# Mutating a nanobody against a DUF3347 protein

The target is a DUF3347 domain-containing protein from Sphingobacteriaceae.

Target sequence: MKYLTVLSAISISLALLTACNQTSNNTANVKDSVSSDSTKVNLVTMKDDQINSTYKSYTDLKNALVSANVKNAQKASLLLSETLTNIKGCGNTALIAKEISNSTDIKEQRKSFIPLSSDLIALMKNAEVEKGELYVQYCPMANSGKGAFWMASTKAINNPYYGEEMLNCGETKETITTTK

Starting nanobody, numbered sequentially along its chain: DVQLVESGGGSVQAGGSLRLSCAASGKLGSKYAMGWFRQAPGKEREGVAAGSSGTGSTYYADSVKGRFTVSLDNAENTVYLQMNSLKPEDTALYYCAAYDFSSSRRPPNGGFNYWGQGTQVTVSS

Structure prediction before any mutation:
């Protein structure tokens, strides 16, 4: 009889020092001041193709949470988890995305999306934006009144934590643009 | 600095109406949210309703939807809460709150930067 010895003792320790959580770089231009605040959809391109793929999967997940579509959120978050596994330092964030992909409860998916979004915002702030703008959006009512963030390529407010119950809760807090 | 001053609380019988108002004494930036939280005895504080100056969006908790109406007067930095068809379970201390999207202040353990002292709403059966 064969026994399986699965010891993943090495992967957890390195995952705690994730690029997704770091704020050390300023490759992305983060502004708290005047920017182009049009409501038009922006095409956003990052220099790194892995970052572009990550943002696409993040956006699909966000949109599924907006529509309260549990199955689409599972599918998008599984792809997001796989993409994050390939980014050095994003292992813990990939585990959060994997947790969402396994959840059948929209409320639990949205709850886990809070730290996931924060990690992805940090990743995108450290990335080099090549084209377009990202909007960091915030609803102070979300997370039981503690507030929560997300990213969008449009200034329109489509709240992923409430969906139709409070679709328009939020405003753009920051704009991430190209570095000059 | 911004201070919030609530008014309009009081006692009413079930089915009655009250209107709360809250004005900011300082000037908020051009992008802000204002809203109402409530805390009943022995319960956690909960969001009731809020409005946003930028998009004009409103939020309502499920328990008050259709009965309460929030509105903002952006020129006066004032939020109102019209409470109709009041029920005994609406009895609580109601707090006004504001968030200034242009402020560099980090919301501490809450999602809002500024909080009022609260105004009591009591609904008797």

All structures and binding outcomes here come from computation, not experiment.

## G111A

The backbone of G111, in the binder's CDR3, hydrogen-bonds to target Y138 and G145. What does adding a methyl group do? The candidate is predicted to bind more weakly and has no reliable pose. This close backbone approach may need glycine's small size or flexibility. The starting design remains the template, the best design so far.

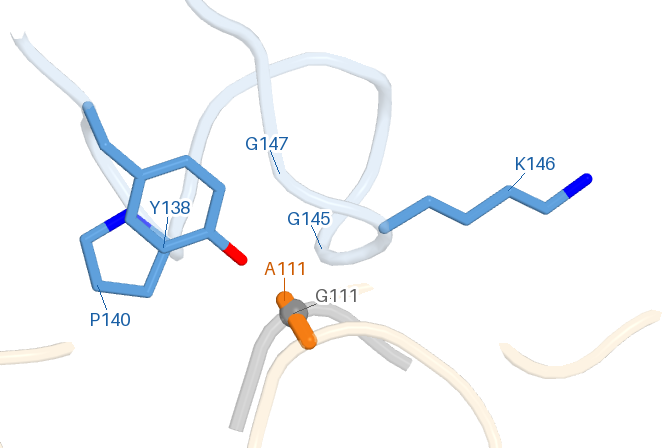
G111A, with the old residue in gray, the new one in orange, and target Y138, P140, G145, K146 and G147 in blue. Here and below, any dashes link polar atoms that lie close in one sampled model; the discussion ignores those that don't recur across predictions.

## G111Q

Can glutamine, with its polar amide, add to those same backbone bonds? By the model, this candidate is far less likely to bind, and its placement is uncertain. A longer side chain probably aggravates the crowding.

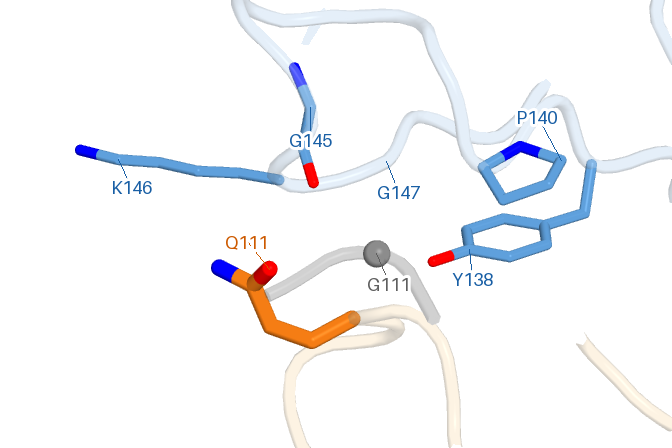
G111Q laid onto the earlier pose, beside target Y138, P140, G145, K146 and G147.

## P107D

P107 in CDR3 only grazes target Y138. How does aspartate fare there? The mutation is predicted to be very harmful, leaving no dependable pose. So faint a contact cannot explain this, but proline's rigidity may shape the loop.

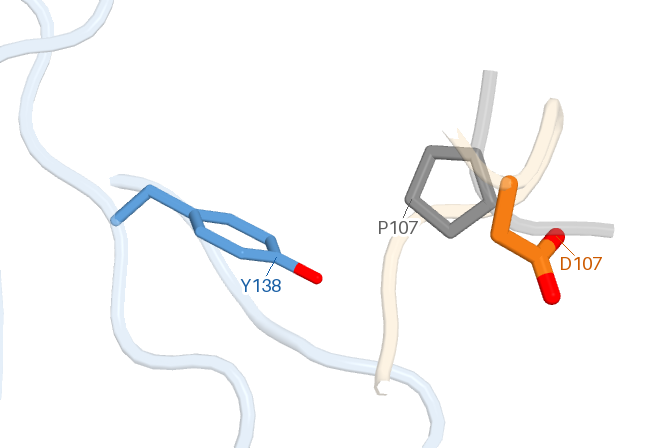
P107D beside target Y138.

## S57L and G111F

S57 in CDR2 rests against target N168 and hydrogen-bonds to its backbone, while binder G111 bonds to target Y138 and G145. What if both become larger and hydrophobic? Predicted binding is much weaker, with no convincing pose. The earlier candidates cast suspicion on G111F, though the two effects cannot be separated.

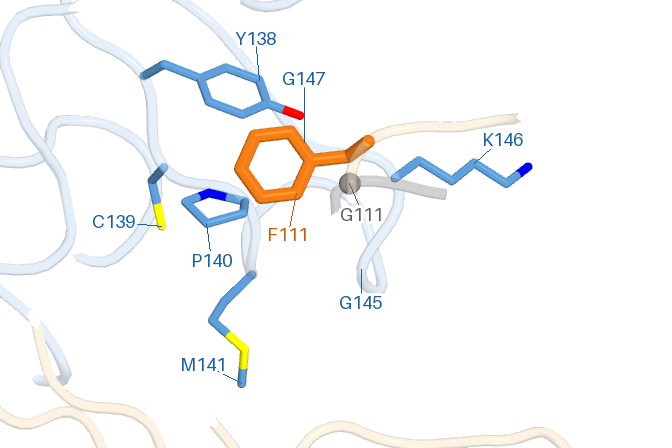
G111F laid onto the earlier pose, among target Y138, C139, P140, M141, G145, K146 and G147.

## A33V and S57I

A33 in CDR1 brushes target P140, and binder S57 meets target N168. Do branched side chains suit these positions? The model finds this candidate far less likely to bind and cannot place it reliably. Either mutation, or both, could be responsible.

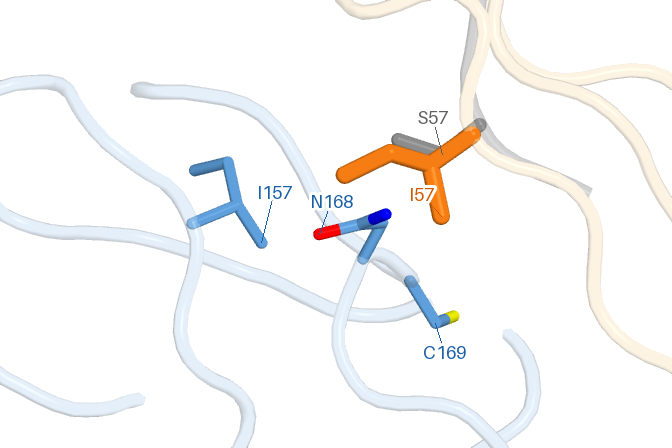
S57I laid onto the earlier pose, near target I157, N168 and C169.

## S52Y

S52 in CDR2 hydrogen-bonds to target E171. What happens with a much larger tyrosine? The candidate is predicted to bind more tightly and becomes the template.

The ring lies against target N168 and C169, and the tyrosine hydrogen-bonds to the N168 backbone. The pose shifts: binder K31 and Y99 gain hydrogen bonds to target G170 and E171, respectively, and binder D62 forms a salt bridge with target K107. These gains apparently outweigh contacts lost by binder F37, T55 and S57.

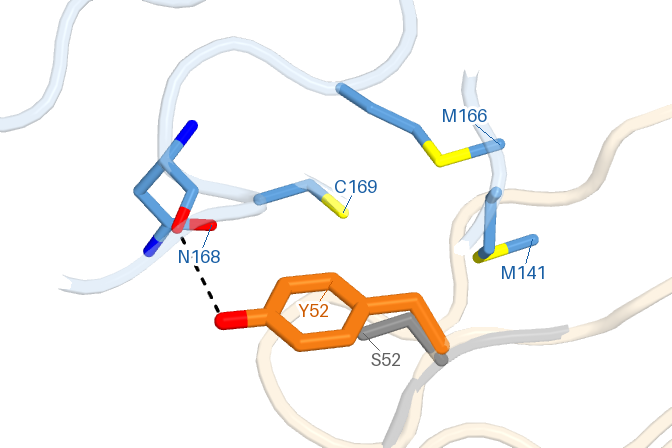
S52Y with target M141, M166, N168 and C169, the old binder laid onto the new pose.

## Y99D

Y99 in CDR3 lies against target Y138 and P140 and hydrogen-bonds to E171 and K173. Could aspartate pair with that lysine instead? Binding is predicted to be far weaker, and no trustworthy pose emerges. Aspartate gives up the ring's packing and may be repelled by target E171.

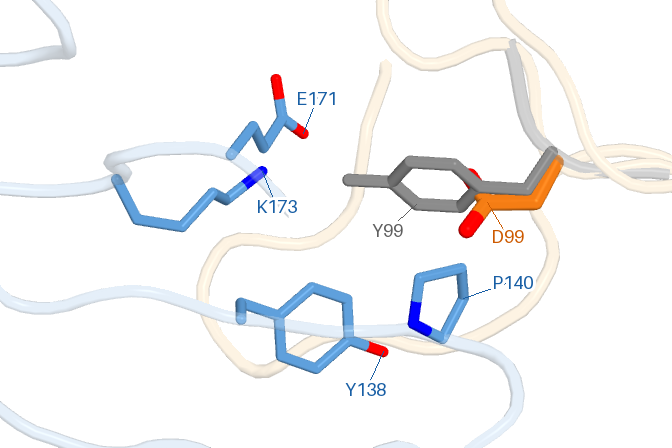
Y99D laid onto the earlier pose, with target Y138, P140, E171 and K173.

## F112M

F112 in CDR3 sits on target P140 and M141. How does flexible methionine compare with the rigid ring? The mutation is predicted to be helpful and is carried forward. M112 keeps both contacts and adds packing and a backbone hydrogen bond with target G145. Framework residues F37 and R45 now engage target S144, although binder K31 loses its bond. The slimmer side chain may let this target loop settle closer.

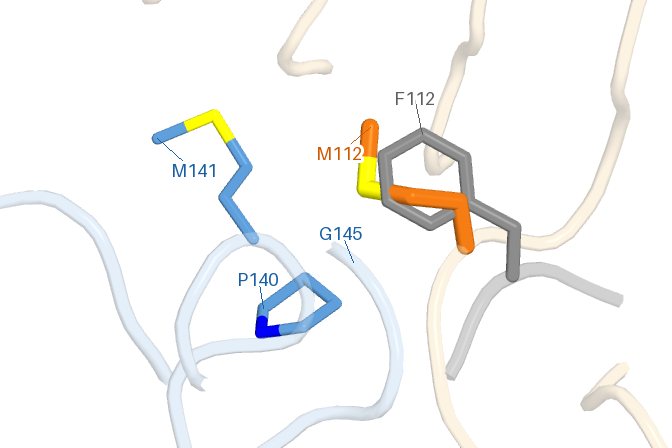
F112M against target P140, M141 and G145.

## S57G

Binder S57 now only skims target E165 and M166. Does removing its side chain matter? The candidate is predicted to bind more weakly. Binder T58 gains a backbone bond to target E165, while binder Y59 loses its packing there. Glycine may loosen CDR2, and the template keeps serine.

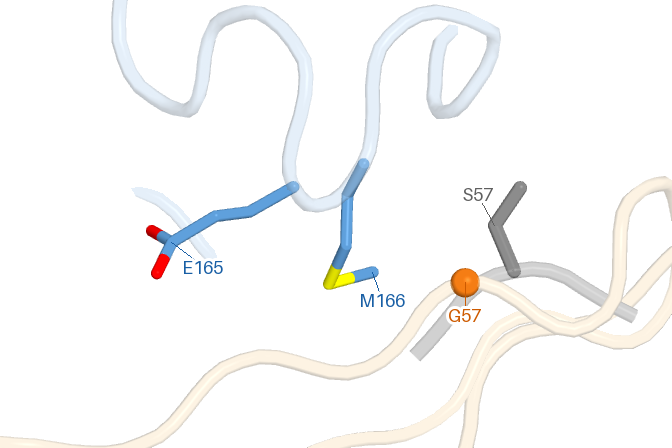
S57G near target E165 and M166.

## R106Y

R106 in CDR3 forms a salt bridge with target E171 but lies near the similarly charged K173. Is neutral tyrosine a good trade? The model rates this candidate far less likely to bind. Y106 rests on target F149 and K173, which apparently cannot make up for the salt bridge.

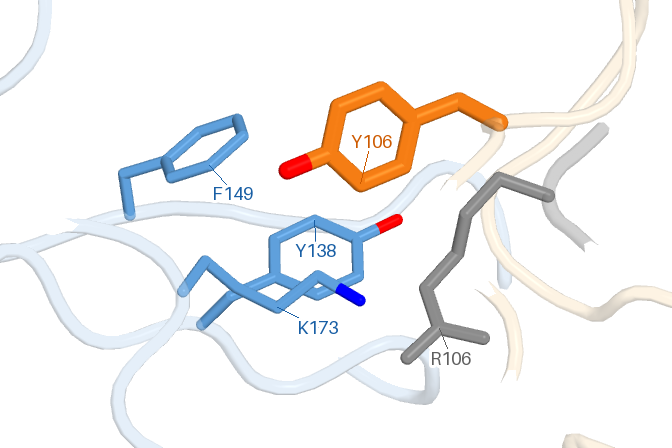
R106Y with target Y138, F149 and K173, the old binder laid onto the new pose.

## R106K

What if lysine takes that arginine's place opposite target E171? The mutation is predicted to be harmless but no improvement, so arginine stays. Lysine preserves the salt bridge, suggesting that positive charge is what counts here.

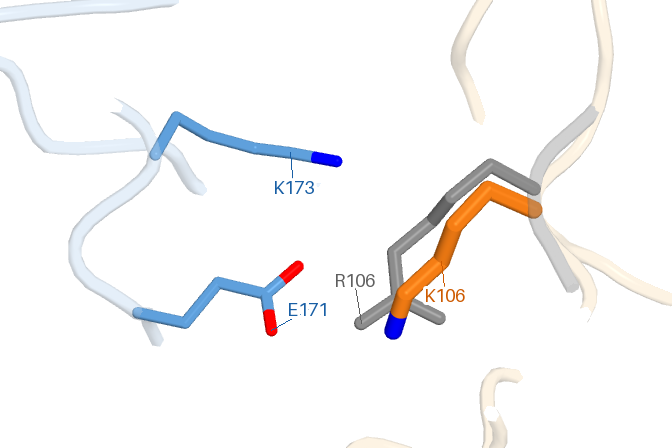
R106K beside target E171 and K173.

## A33V

In the current template, binder A33 touches target M141. What does valine do on its own? The candidate is predicted to bind more tightly and becomes the template. V33 keeps that contact and reaches target C169, probably filling a small hydrophobic gap. This points toward S57I as the trouble in the earlier pair, although the template has changed since then.

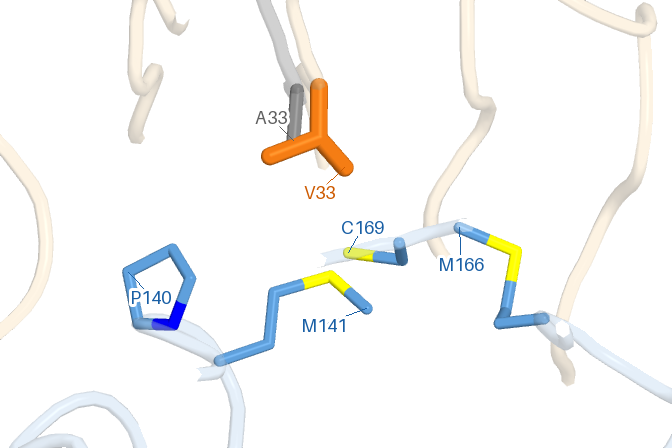
A33V among target P140, M141, M166 and C169.

## G51Q and N109T

G51 in CDR2 hardly reaches target M166, and N109 in CDR3 has no lasting target contact. Do glutamine and threonine make a difference? Predicted binding is about the same, and neither is kept. Q51 still only grazes target M166, T109 brushes target K146, and binder Y52 loses its packing on M166. Both positions seem peripheral, though opposing effects could cancel.

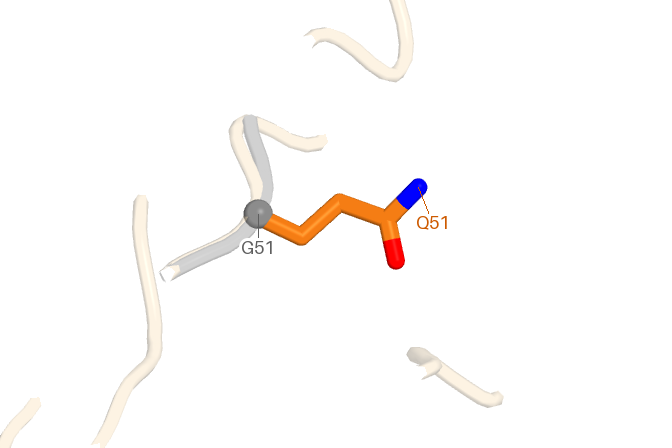
G51Q, with no target residue close enough to draw.

## Y59G

Y59 in CDR2 leans on target Y162 and M166. What follows from removing its ring? The mutation is predicted to be very harmful. Glycine scarcely reaches target E165 and M166, binder V33 and Y52 lose contacts, and binder D62 trades its salt bridge for a place near negatively charged target E165. Despite new hydrogen bonds elsewhere, the ring seems needed to support the surrounding interface.

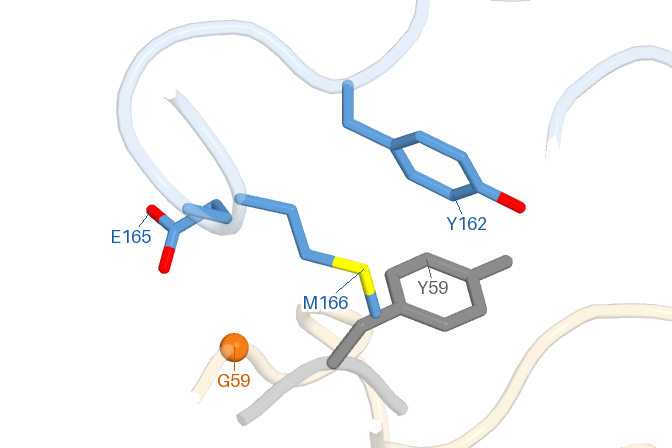
Y59G with target Y162, E165 and M166.

## G54D and R105Y

Neither G54 in CDR2 nor R105 in CDR3 has a steady partner on the target. What comes of changing them to aspartate and tyrosine? By the model, this candidate is more likely to bind, and both mutations join the template. Neither new residue makes a lasting target contact, though binder Y52 gains packing on target C169. The contacts offer little explanation, and neither mutation can be credited alone.

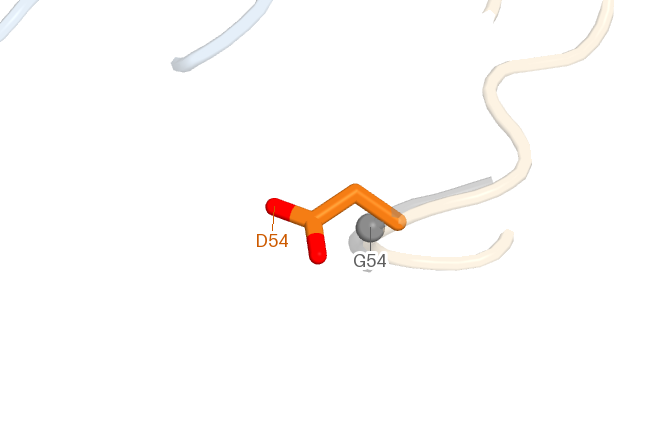
G54D, with no target residue near enough to show.

## Y52W

Binder Y52 covers target M166, N168 and C169. How does the broader tryptophan fit? The candidate is predicted to bind more weakly, so tyrosine stays. W52 retains only the M166 contact, suggesting that its double ring fits this loop less well.

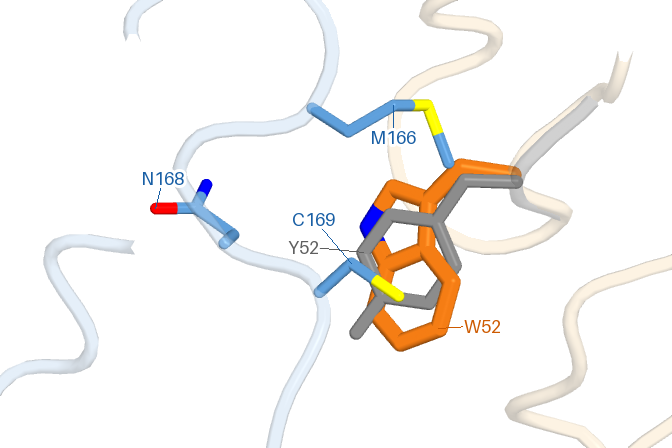
Y52W beside target M166, N168 and C169.

## S57W and F101V

Binder S57 lightly touches target E165 and M166, while F101 in CDR3 spans target P140, C169, G170 and E171. What if the first grows and the second shrinks? Predicted binding is much weaker. W57 lies against target M166, N168 and C169, but V101 holds only E171, and binder V33 and R45 lose contacts. Losing the phenylalanine ring is a plausible cause, though tryptophan may also disturb the fit.

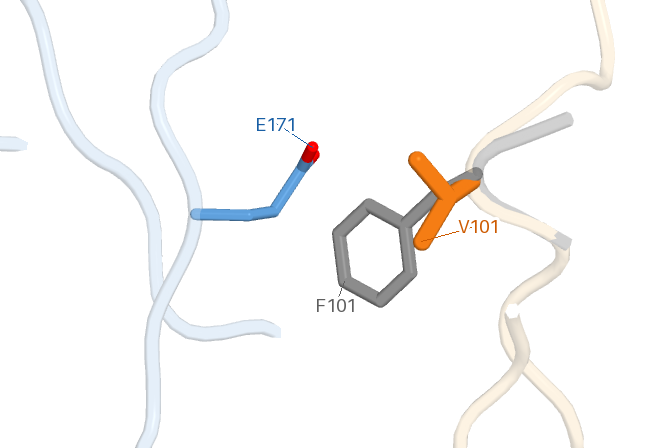
F101V with target E171, the old binder laid onto the new pose.

## Y59G on the updated template

Binder Y59 now rests against target Y162, E165 and M166. Does glycine behave differently in this setting? The candidate is again predicted to bind far more weakly. G59 makes only glancing contact, and although binder Y60 gains a backbone bond to target E165, binder V33 and Y52 lose packing. The repeat supports a role for tyrosine as an anchor.

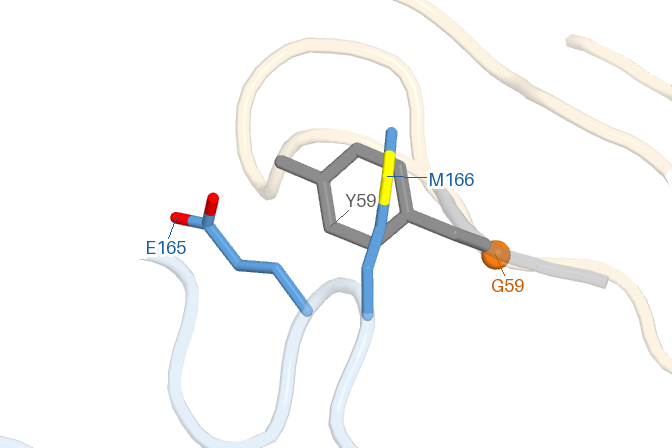
Y59G with target E165 and M166, the old binder laid onto the new pose.

## What the target wants

The best design carries A33V, S52Y, G54D, R105Y and F112M, and is predicted to bind far more tightly than the starting nanobody.

Final sequence: DVQLVESGGGSVQAGGSLRLSCAASGKLGSKYVMGWFRQAPGKEREGVAAGYSDTGSTYYADSVKGRFTVSLDNAENTVYLQMNSLKPEDTALYYCAAYDFSSSYRPPNGGMNYWGQGTQVTVSS

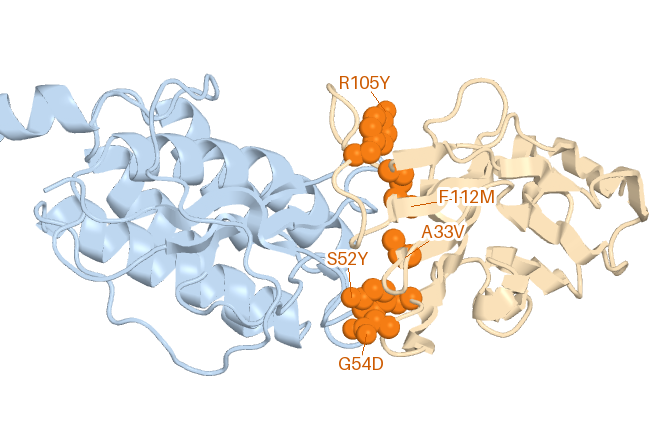
The final complex, with the target pale blue, the binder pale orange and the changed side chains as orange spheres.

The predictions favor well-fitted hydrophobic side chains against the target's loops. Binder V33 and M112 meet target M141, binder Y52 and Y59 cover the region around target M166, and binder Y99 and F101 lie against target P140 and E171.

They also favor glycine at binder position 111, where the backbones meet, proline at 107, and a positive charge at 106 facing target E171. Modelled salt bridges from framework E44, D62 and K65 to target K111, K107 and E165 add to the interface. G54D and R105Y are supported only as a pair.

By the model, the binder changes to avoid are adding a side chain at 111, stripping the ring from 59, 99 or possibly 101, removing the charge at 106, putting glycine at 57, and enlarging 52 to tryptophan.